Designing an antibody Fv against a DUF2147 protein

The target is a DUF2147 domain-containing protein from the Sinorhizobium/Ensifer group: MKIVIRRMMMATAVMLLTTGAAHADPIEGDFRTPKTGATAKVAACGASFCMTYTSGAFNGKQFAAFASTGNGKYSGKLIDFTNGGKEYTGKAEIAGSDIKVSGCVMGGLVCKDEIFKRL

The starting Fv, numbered sequentially along each chain: VH: EVQLLESGGGLVQPGGSLRLSCAASGFTGNFDVMAWVRQAPGKGLEWVSRIMKDPSDTHYADSVKGRFTISRDNSKNTLYLQMNSLRAEDTAVYYCAGMNFYLDDDTFSPDFDMKEHWGQGTLVTVSS VL: DIQMTQSPSSLSASVGDRVTITCRASQSVDKYLAWYQQKPGKAPKLLIYKASTLQTGVPSRFSGSGSGTEFSLTISGLQPDDFATYYCQQLNVEPFTFGQGTKVEIK

In silico complex, binder last:
């Protein structure tokens, strides 16, 4: 498998002023993760969006916290519980009704992408 | 056999411009990352700029930011470096490099194998 | 920028010797460190990436170790072909900086 290496400019925290705490961000929802088939919930957690497994071996564990960087893109920390809880640079972007989630090393040059399918 | 061939180097006065090219051959796909690395005479290596397969994704060393522009044409397997406002300290051999990464399917982790190719370099001399 | 410091700056050794070159990073670069060999008038050649992974076609007398901030390249049984300058490069945080180089001279 060849990887698509993408390094997005890490914006300093850009505050997108969306009024109304009740408005759902397009990234929010329930998803199936493709590798294990485990489900995950993406929900607002303060100024970020947190991703937490809702089934499988790591049920209840938060594995990502991402901030919006504009234009349907997000970045933050990603945790791999199958590898001792190793932290990666995480990225996400809206892909229709789905989201693409990436774990990256080498400053974003080497990424592994997964499409989380909306349930 | 993959080969990278740089061209466009030469002698230019300070404040001048040059455009470097790097043509890839022996390769049917596109590099995941292409980069320019330079080496001033008698000095070490300096990372200048890189561009991803998505050409909008670029990075520059501070020493060249605002003066140099990296680009690539994936249909021609060619990398470019537009160098403007050249200074004496830009004098160097400029190397083209291309990298491909191969991920392990067994983990979410982005562990990888890598193949890296270099051109022979092209000399840029900035002198009055 | 992460500063990469190599030691020694140069060395002289005999064919058959074991030589070790070190590279220290000003902050952690995890395992994302590469070693290059460069001969006069030639492009650098990748020897090792991810601190210890040998590039295809590189002789097994080359080995790398380390993680975090301290790394080494070892040549076991130095050969005449190993006369060159060696560079480390960190590939963890852009810009991907190089060490200043180590010149290996064979007596």
């Amino acid at each position: 498998m060849k990887i698509v290496i993408r390094r997005m400019m890490m914006a300093t925290a850009v505050m997108l002023l969306t009024t109304g705490a009740a408005h759902a961000d397009p990234i929010e929802g329930d998803f199936r993760t493709p590798k294990t088939g485990a489900t995950a919930k993406v929900a607002a957690c303060g100024a970020s969006f947190c991703m937490t497994y809702t089934s499988g071996a790591f049920n209840g564990k938060q594995f990502a916290a991402f901030a919006s960087t504009g234009n349907g893109k997000y970045s933050g920390k990603l945790i791999d519980f199958t590898n001792g809880g190793k932290e990666y640079t995480g990225k996400a972007e809206i892909a229709g009704s789905d989201i693409k989630v990436s774990g990256c090393v080498m400053g974003g040059l080497v990424c592994k992408d997964e499409i989380f399918k909306r349930l | 056999e993959v080969q990278l061939l740089e061209s466009g180097g030469g002698l230019v006065q300070p404040g001048g411009s040059l455009r470097l090219s790097c043509a890839a051959s022996g390769f049917t796909g596109n590099f995941d990352v292409m980069a320019w690395v330079r080496q001033a005479p008698g000095k070490g290596l300096e990372w200048v700029s890189r561009i991803m397969k998505d050409p909008s994704d670029t990075h520059y060393a501070d020493s060249v930011k605002g003066r140099f522009t990296i680009s690539r044409d994936n249909s021609k397997n060619t990398l470019y470096l537009q160098m403007n406002s050249l200074r004496a300290e830009d004098t160097a051999v400029y190397y083209c490099a291309g990298m491909n990464f191969y991920l392990d399917d067994d983990t979410f982790s982005p562990d990888f194998d890598m193949k890296e190719h270099w051109g022979q370099g092209t000399l840029v001399t900035v002198s009055s | 920028d992460i500063q990469m410091t190599q030691s020694p700056s140069s060395l002289s050794a005999s064919v058959g010797d074991r030589v070790t070159i070190t590279c220290r990073a000003s902050q952690s670069v995890d395992k994302y460190l590469a070693w290059y060999q460069q001969k006069p008038g030639k492009a650098p050649k990748l020897l090792i990436y991810k601190a210890s992974t040998l590039q295809t076609g590189v002789p097994s007398r080359f080995s790398g170790s380390g993680s975090g901030t301290e790394f080494s390249l070892t040549i076991s049984g130095l050969q005449p072909d190993d006369f060159a300058t060696y560079y480390c490069q960190q590939l963890n945080v852009e810009p991907f900086t190089f060490g200043q180089g180590t010149k290996v001279e064979i007596k």

All structures and outcomes here are model predictions, so experiments might show different effects on binding.

Trial 1. Heavy-chain P110L replaces a CDR-H3 proline that rests against target Y88, C104 and V105. The variant ranks level with the starting design, which remains the current lead. Leucine keeps those partners and also reaches target G103, C111 and K112, while heavy-chain S109 gains a backbone hydrogen bond to K112. The site has room for a longer hydrophobic side chain, but the extra contact brings no clear predicted benefit.

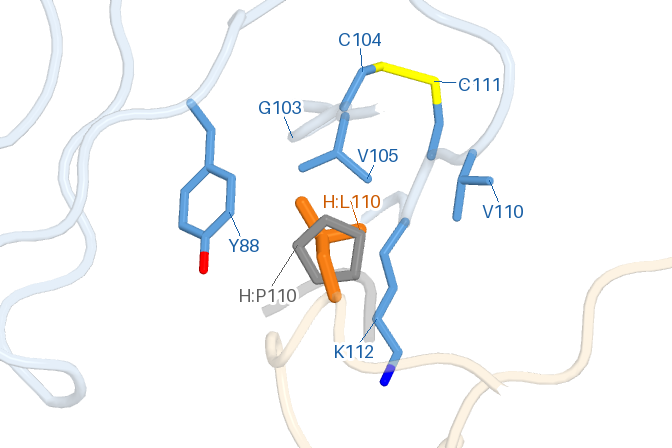
Heavy-chain P110L near target Y88, C104 and V105, with the old side chain in gray, the new one in orange and target residues in blue. The close-ups each come from a single predicted structure, whose polar contacts are dashed; the discussion ignores those that don't recur across predictions.

Trial 2. The mutations are heavy-chain D54G + L103R and light-chain N92D. D54, in CDR-H2, has no lasting contact with the target; L103, in CDR-H3, lies against target V110 and K112; and N92, in CDR-L3, shares a backbone hydrogen bond with target G107. This combination ranks lower and is dropped. G54 still touches nothing and D92 keeps its bond, but R103 trades packing for a hydrogen bond to the backbone of target C111. The binder shifts, separating heavy-chain D104 from target K112 and heavy-chain F108 from target L78 and E114. Arginine may be a poor match for a greasy patch beside a lysine, though any of the mutations could contribute.

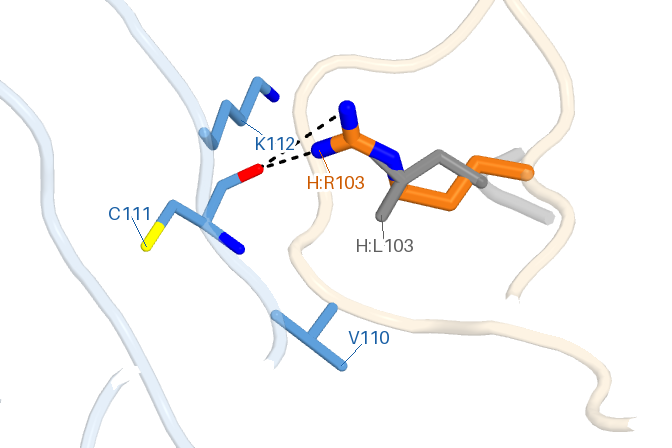
Heavy-chain L103R by target V110, C111 and K112, with the old binder overlaid on the new pose.

Trial 3. Heavy-chain F108L changes a CDR-H3 phenylalanine that contacts target L78 and E114. The ranking hardly moves, so the current lead stays. The smaller leucine retains E114 but no longer reaches L78, which suggests that the aromatic ring contributes little in this pose.

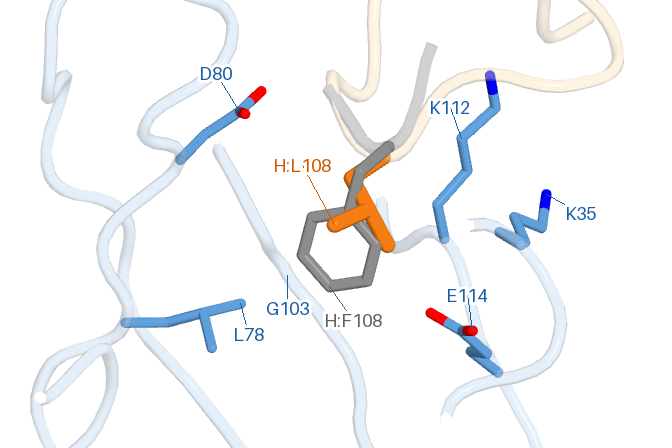
Heavy-chain F108L near target L78 and E114.

Trial 4. Heavy-chain D106I + F108L is combined with light-chain F96Y. D106, in CDR-H3, only grazes target K112, F108 contacts target L78 and E114, and F96, in CDR-L3, sits against target L109. The result ranks about even with the current lead and is not kept. I106 makes no persistent contact, and L108 now leans on target K35. Y96 stays on L109 and adds a hydrogen bond to the backbone of target M106, while heavy-chain T107 gains one to target K112. The polar gains may simply offset the lost packing.

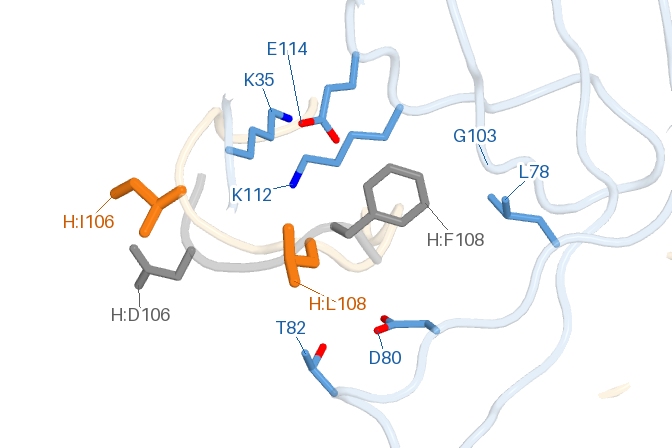
Heavy-chain D106I + F108L near target K35, L78, K112 and E114.

Trial 5. Light-chain V29I lengthens a CDR-L1 residue that makes no regular contact with the target. The variant ranks much the same, and the starting design remains the current lead. Isoleucine also stays clear of the target, as one might expect of a conservative change outside the interface.

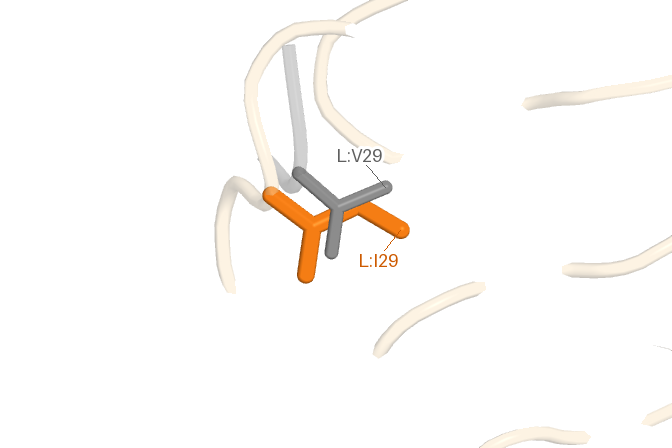
Light-chain V29I, with no target residue close enough to show.

Trial 6. Heavy-chain N100D + F101M is paired with light-chain L91W. In CDR-H3, N100 does not engage the target and F101 covers target M106 and V110; L91, in CDR-L3, also touches M106. The design ranks far lower and is discarded. D100 remains out of contact, M101 and W91 keep their predecessors' partners, and heavy-chain L103 loses target K112. These small differences do not explain so large a fall. Added charge, a lost ring or crowding by tryptophan could each be involved.

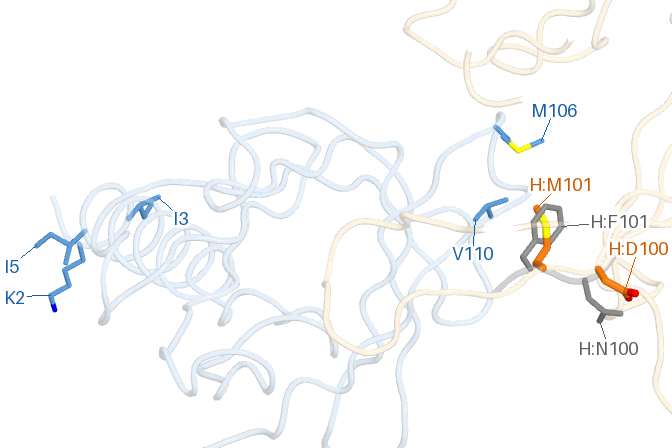
Heavy-chain N100D + F101M, with target M106, V110, K2, I3 and I5.

Trial 7. Heavy-chain T107E + F108L + P110L alters a short stretch of CDR-H3. The backbone of T107 hydrogen-bonds to target K112, F108 contacts target L78 and E114, and P110 meets target Y88, C104 and V105. The triple mutant ranks higher and becomes the current lead. In a shifted pose, E107 hydrogen-bonds to target T33 and T36 and lies against K35, while L108 settles on target F63 and L78. L110 spreads to target G103, C111 and K112, and the backbone of heavy-chain S109 bonds to K112. A carboxylate is a good acceptor for threonine hydroxyls, so it plausibly provides a new anchor. Neither leucine helped alone, but glutamate is not tested alone, and the gain belongs to the combination.

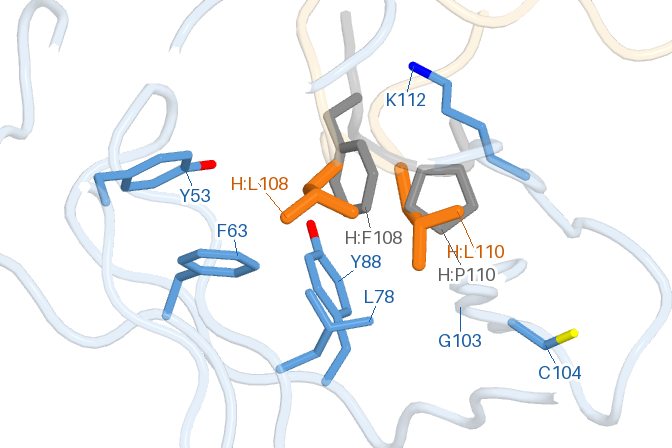
Heavy-chain F108L + P110L among target F63, L78, Y88, G103 and K112.

Trial 8. Light-chain F96W enlarges a ring that, in the current lead, touches target M106 and L109. It ranks far lower, and phenylalanine stays. Tryptophan keeps only L109, and although heavy-chain F112 gains target V105, heavy-chain E107 loses its hydrogen bonds to target T33 and T36. Tyrosine was tolerated within the combination in trial 4, so the wider indole may be what unsettles the fit, with effects reaching into CDR-H3.

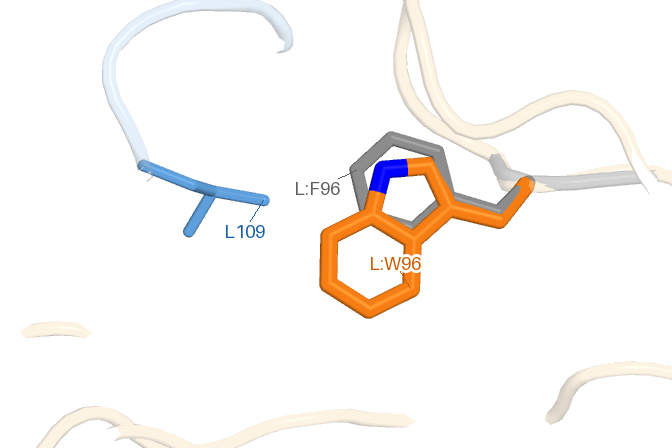
Light-chain F96W beside target L109, with the old binder overlaid on the new pose.

Trial 9. Heavy-chain L103F puts an aromatic ring where leucine meets target V110 and K112. This mutation ranks higher and joins the current lead. Phenylalanine keeps both partners and adds target V105 and C111. Heavy-chain S109 now hydrogen-bonds to target T82, the L110 backbone bonds to target D80, and F112 reaches target V105. In exchange, heavy-chain V33 and F101 let go of target L109, and L110 leaves target C104. The broad ring probably covers this nonpolar strand surface more fully and helps seat the rest of the loop.

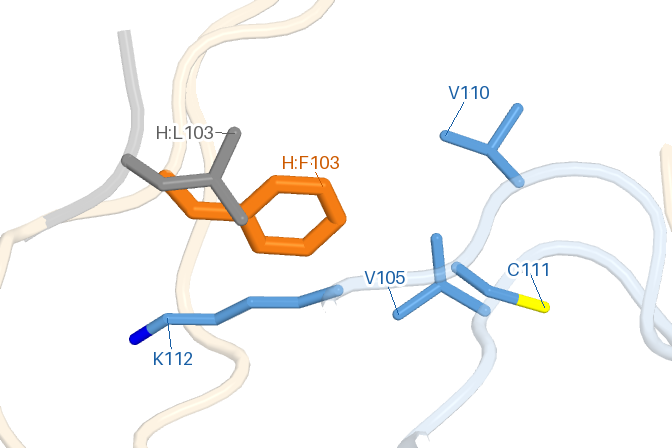
Heavy-chain L103F against target V105, V110, C111 and K112.

Trial 10. Heavy-chain F101W alters the CDR-H3 ring lying on target M106 and V110. The variant ranks lower, leaving the current lead unchanged. Tryptophan holds V110 but loses M106. Heavy-chain F103 comes off target V105, and the hydrogen bonds to target T82 and D80 disappear. Heavy-chain L110 picks up target C104 and V105, and light-chain N92 gains a backbone bond to target G107, but these apparently do not compensate. The larger ring seems to disturb the arrangement reached in trial 9.

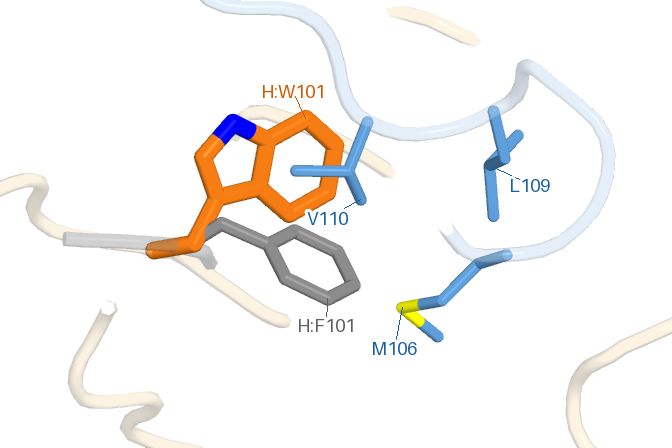
Heavy-chain F101W near target M106, L109 and V110.

Trial 11. Heavy-chain E107H replaces the glutamate that nestles against target T33, K35 and T36, hydrogen-bonding to both threonines and to the backbone of K35 and T36. The design ranks far lower and is set aside. Histidine merely brushes target K35, K112 and E114, and the binder moves. Some packing returns on target L109, but heavy-chain F103, L108 and S109 lose target V105, F63 and T82, respectively. A mostly neutral imidazole probably cannot replace a carboxylate among these hydroxyl and backbone donors.

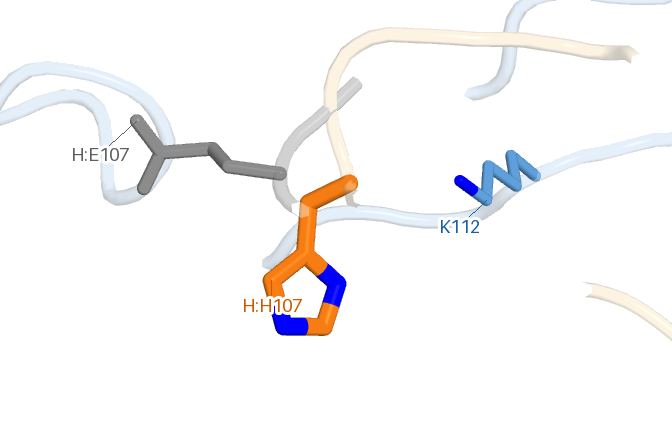
Heavy-chain E107H near target K112, with the old binder overlaid on the new pose.

Trial 12. Heavy-chain L108F restores the original residue where leucine now contacts target F63, L78 and E114 and makes a backbone hydrogen bond to E114. The reversion ranks far lower, so leucine is retained. Phenylalanine touches more of the target, adding V101 and F116, but the bond to E114 goes. Heavy-chain E107 also loses its bond to the target K35 backbone and its packing on T36, and S109 loses target T82. The two residues were interchangeable in trial 3; in the newer pose, the ring seems to fit only by displacing its neighbors' polar contacts.

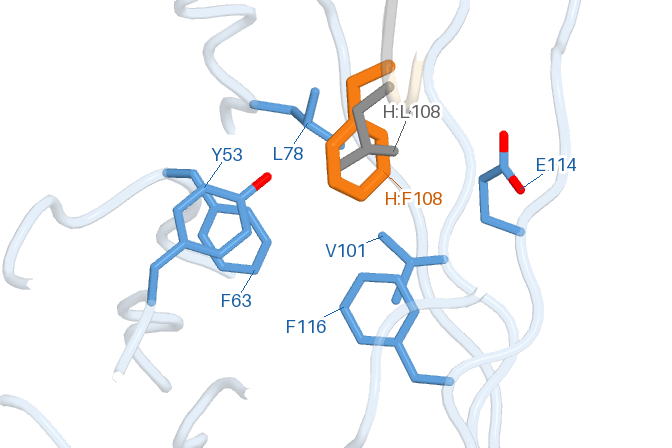
Heavy-chain L108F among target F63, L78, V101, E114 and F116.

Trial 13. Heavy-chain E107D shortens the acidic side chain held by target T33, K35 and T36. It ranks higher, and this design takes over as the current lead. Aspartate preserves the hydrogen bonds, although it sits near the like charge of target E114. Heavy-chain D105 forms a salt bridge with target K35 and L108 reaches target F116, while F103 gives up target C111. The shorter, less flexible side chain may draw CDR-H3 closer while keeping the same anchor.

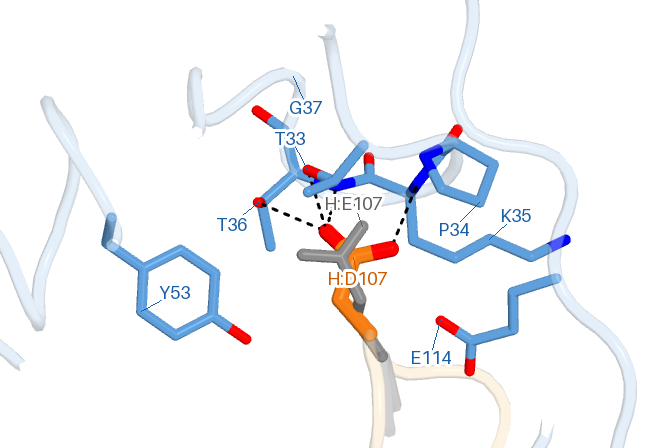
Heavy-chain E107D beside target T33, K35, T36 and E114.

Trial 14. Light-chain N92L replaces an asparagine that hydrogen-bonds to the backbone of target G107. The ranking is essentially unchanged, and the mutation is not adopted. Leucine only skims target M106 and G107. Elsewhere, heavy-chain F103 regains target C111, light-chain F96 regains target M106, and heavy-chain D107 trades packing on target T36 for P34. The lost bond appears dispensable, or is balanced by these adjustments.

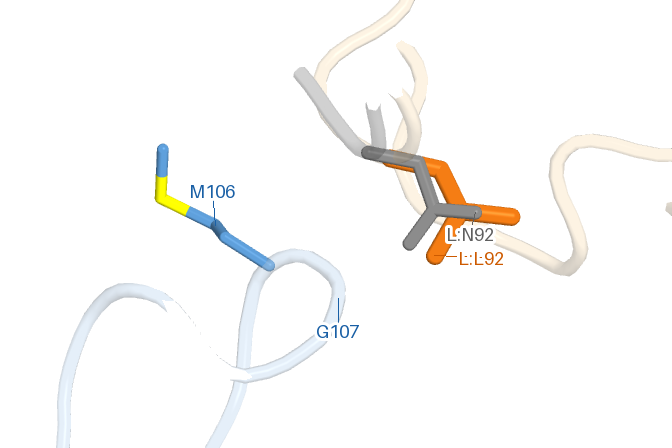
Light-chain N92L near target M106 and G107.

Trial 15. Light-chain L91V trims a side chain resting on target M106. The variant ranks alongside the current lead without replacing it. Valine still contacts M106, so a smaller aliphatic residue seems sufficient here.

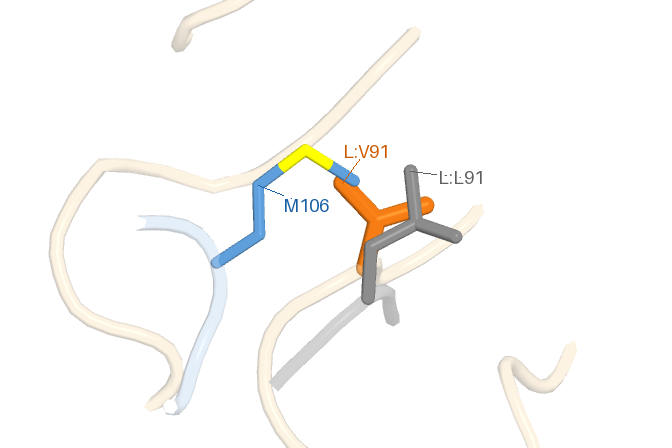
Light-chain L91V beside target M106.

Trial 16. Heavy-chain L110M changes the leucine that lies on target Y88, G103 and K112 and bonds through its backbone to target D80. It ranks about the same, and the current lead stands. Methionine keeps all of these contacts and adds target C104, while heavy-chain F103 regains target C111 and light-chain F96 regains target M106. Either hydrophobic side chain appears to fill the site adequately.

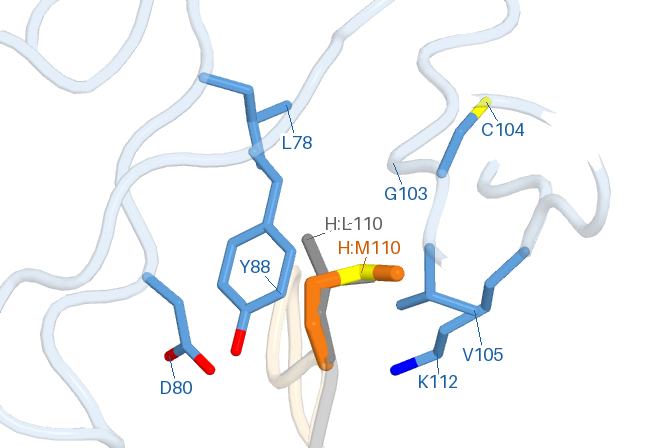
Heavy-chain L110M near target D80, Y88, G103, C104 and K112.

The best design comes from trial 13. It carries heavy-chain L103F + T107D + F108L + P110L with the original light chain, ranks far higher than the start, and has a confidently predicted interface.

Its sequence is: VH: EVQLLESGGGLVQPGGSLRLSCAASGFTGNFDVMAWVRQAPGKGLEWVSRIMKDPSDTHYADSVKGRFTISRDNSKNTLYLQMNSLRAEDTAVYYCAGMNFYFDDDDLSLDFDMKEHWGQGTLVTVSS VL: DIQMTQSPSSLSASVGDRVTITCRASQSVDKYLAWYQQKPGKAPKLLIYKASTLQTGVPSRFSGSGSGTEFSLTISGLQPDDFATYYCQQLNVEPFTFGQGTKVEIK

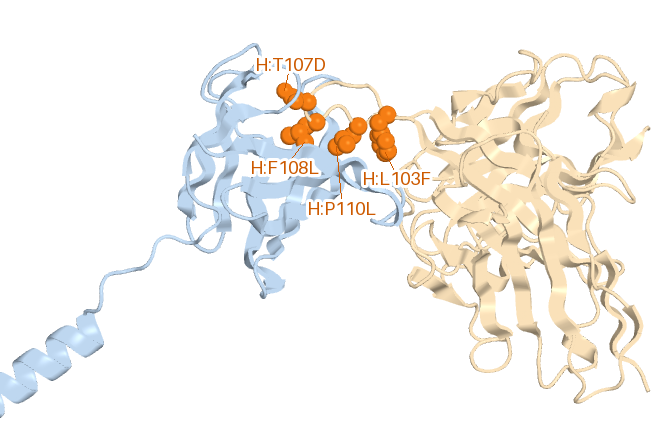
The final complex, with the target in pale blue, the binder in pale orange and the side chains that differ from the start as orange spheres.

For this target, the predictions favor an interface carried mainly by CDR-H3. Heavy-chain 107 calls for a carboxylate, preferably aspartate, facing target T33, K35 and T36, with heavy-chain D105 nearby to pair with K35. Phenylalanine suits heavy-chain 101 and 103, over target V105, M106 and V110. With the acidic anchor in place, heavy-chain 108 does best as leucine against target F63 and L78, while 110 accepts leucine or methionine beside target Y88. Hydrogen bonds from the loop to target D80, T82, K112 and E114 accompany this packing.

The light chain supports the interface around target M106 and L109, with phenylalanine at 96, leucine or valine at 91, and some latitude at 92. The predictions disfavor tryptophan at heavy-chain 101 or light-chain 96, histidine at heavy-chain 107, and phenylalanine at heavy-chain 108 in the anchored pose. Arginine at heavy-chain 103 and tryptophan at light-chain 91 are suspect, though seen only in combinations. Added bulk is favored only where it leaves the loop's hydrogen bonds intact.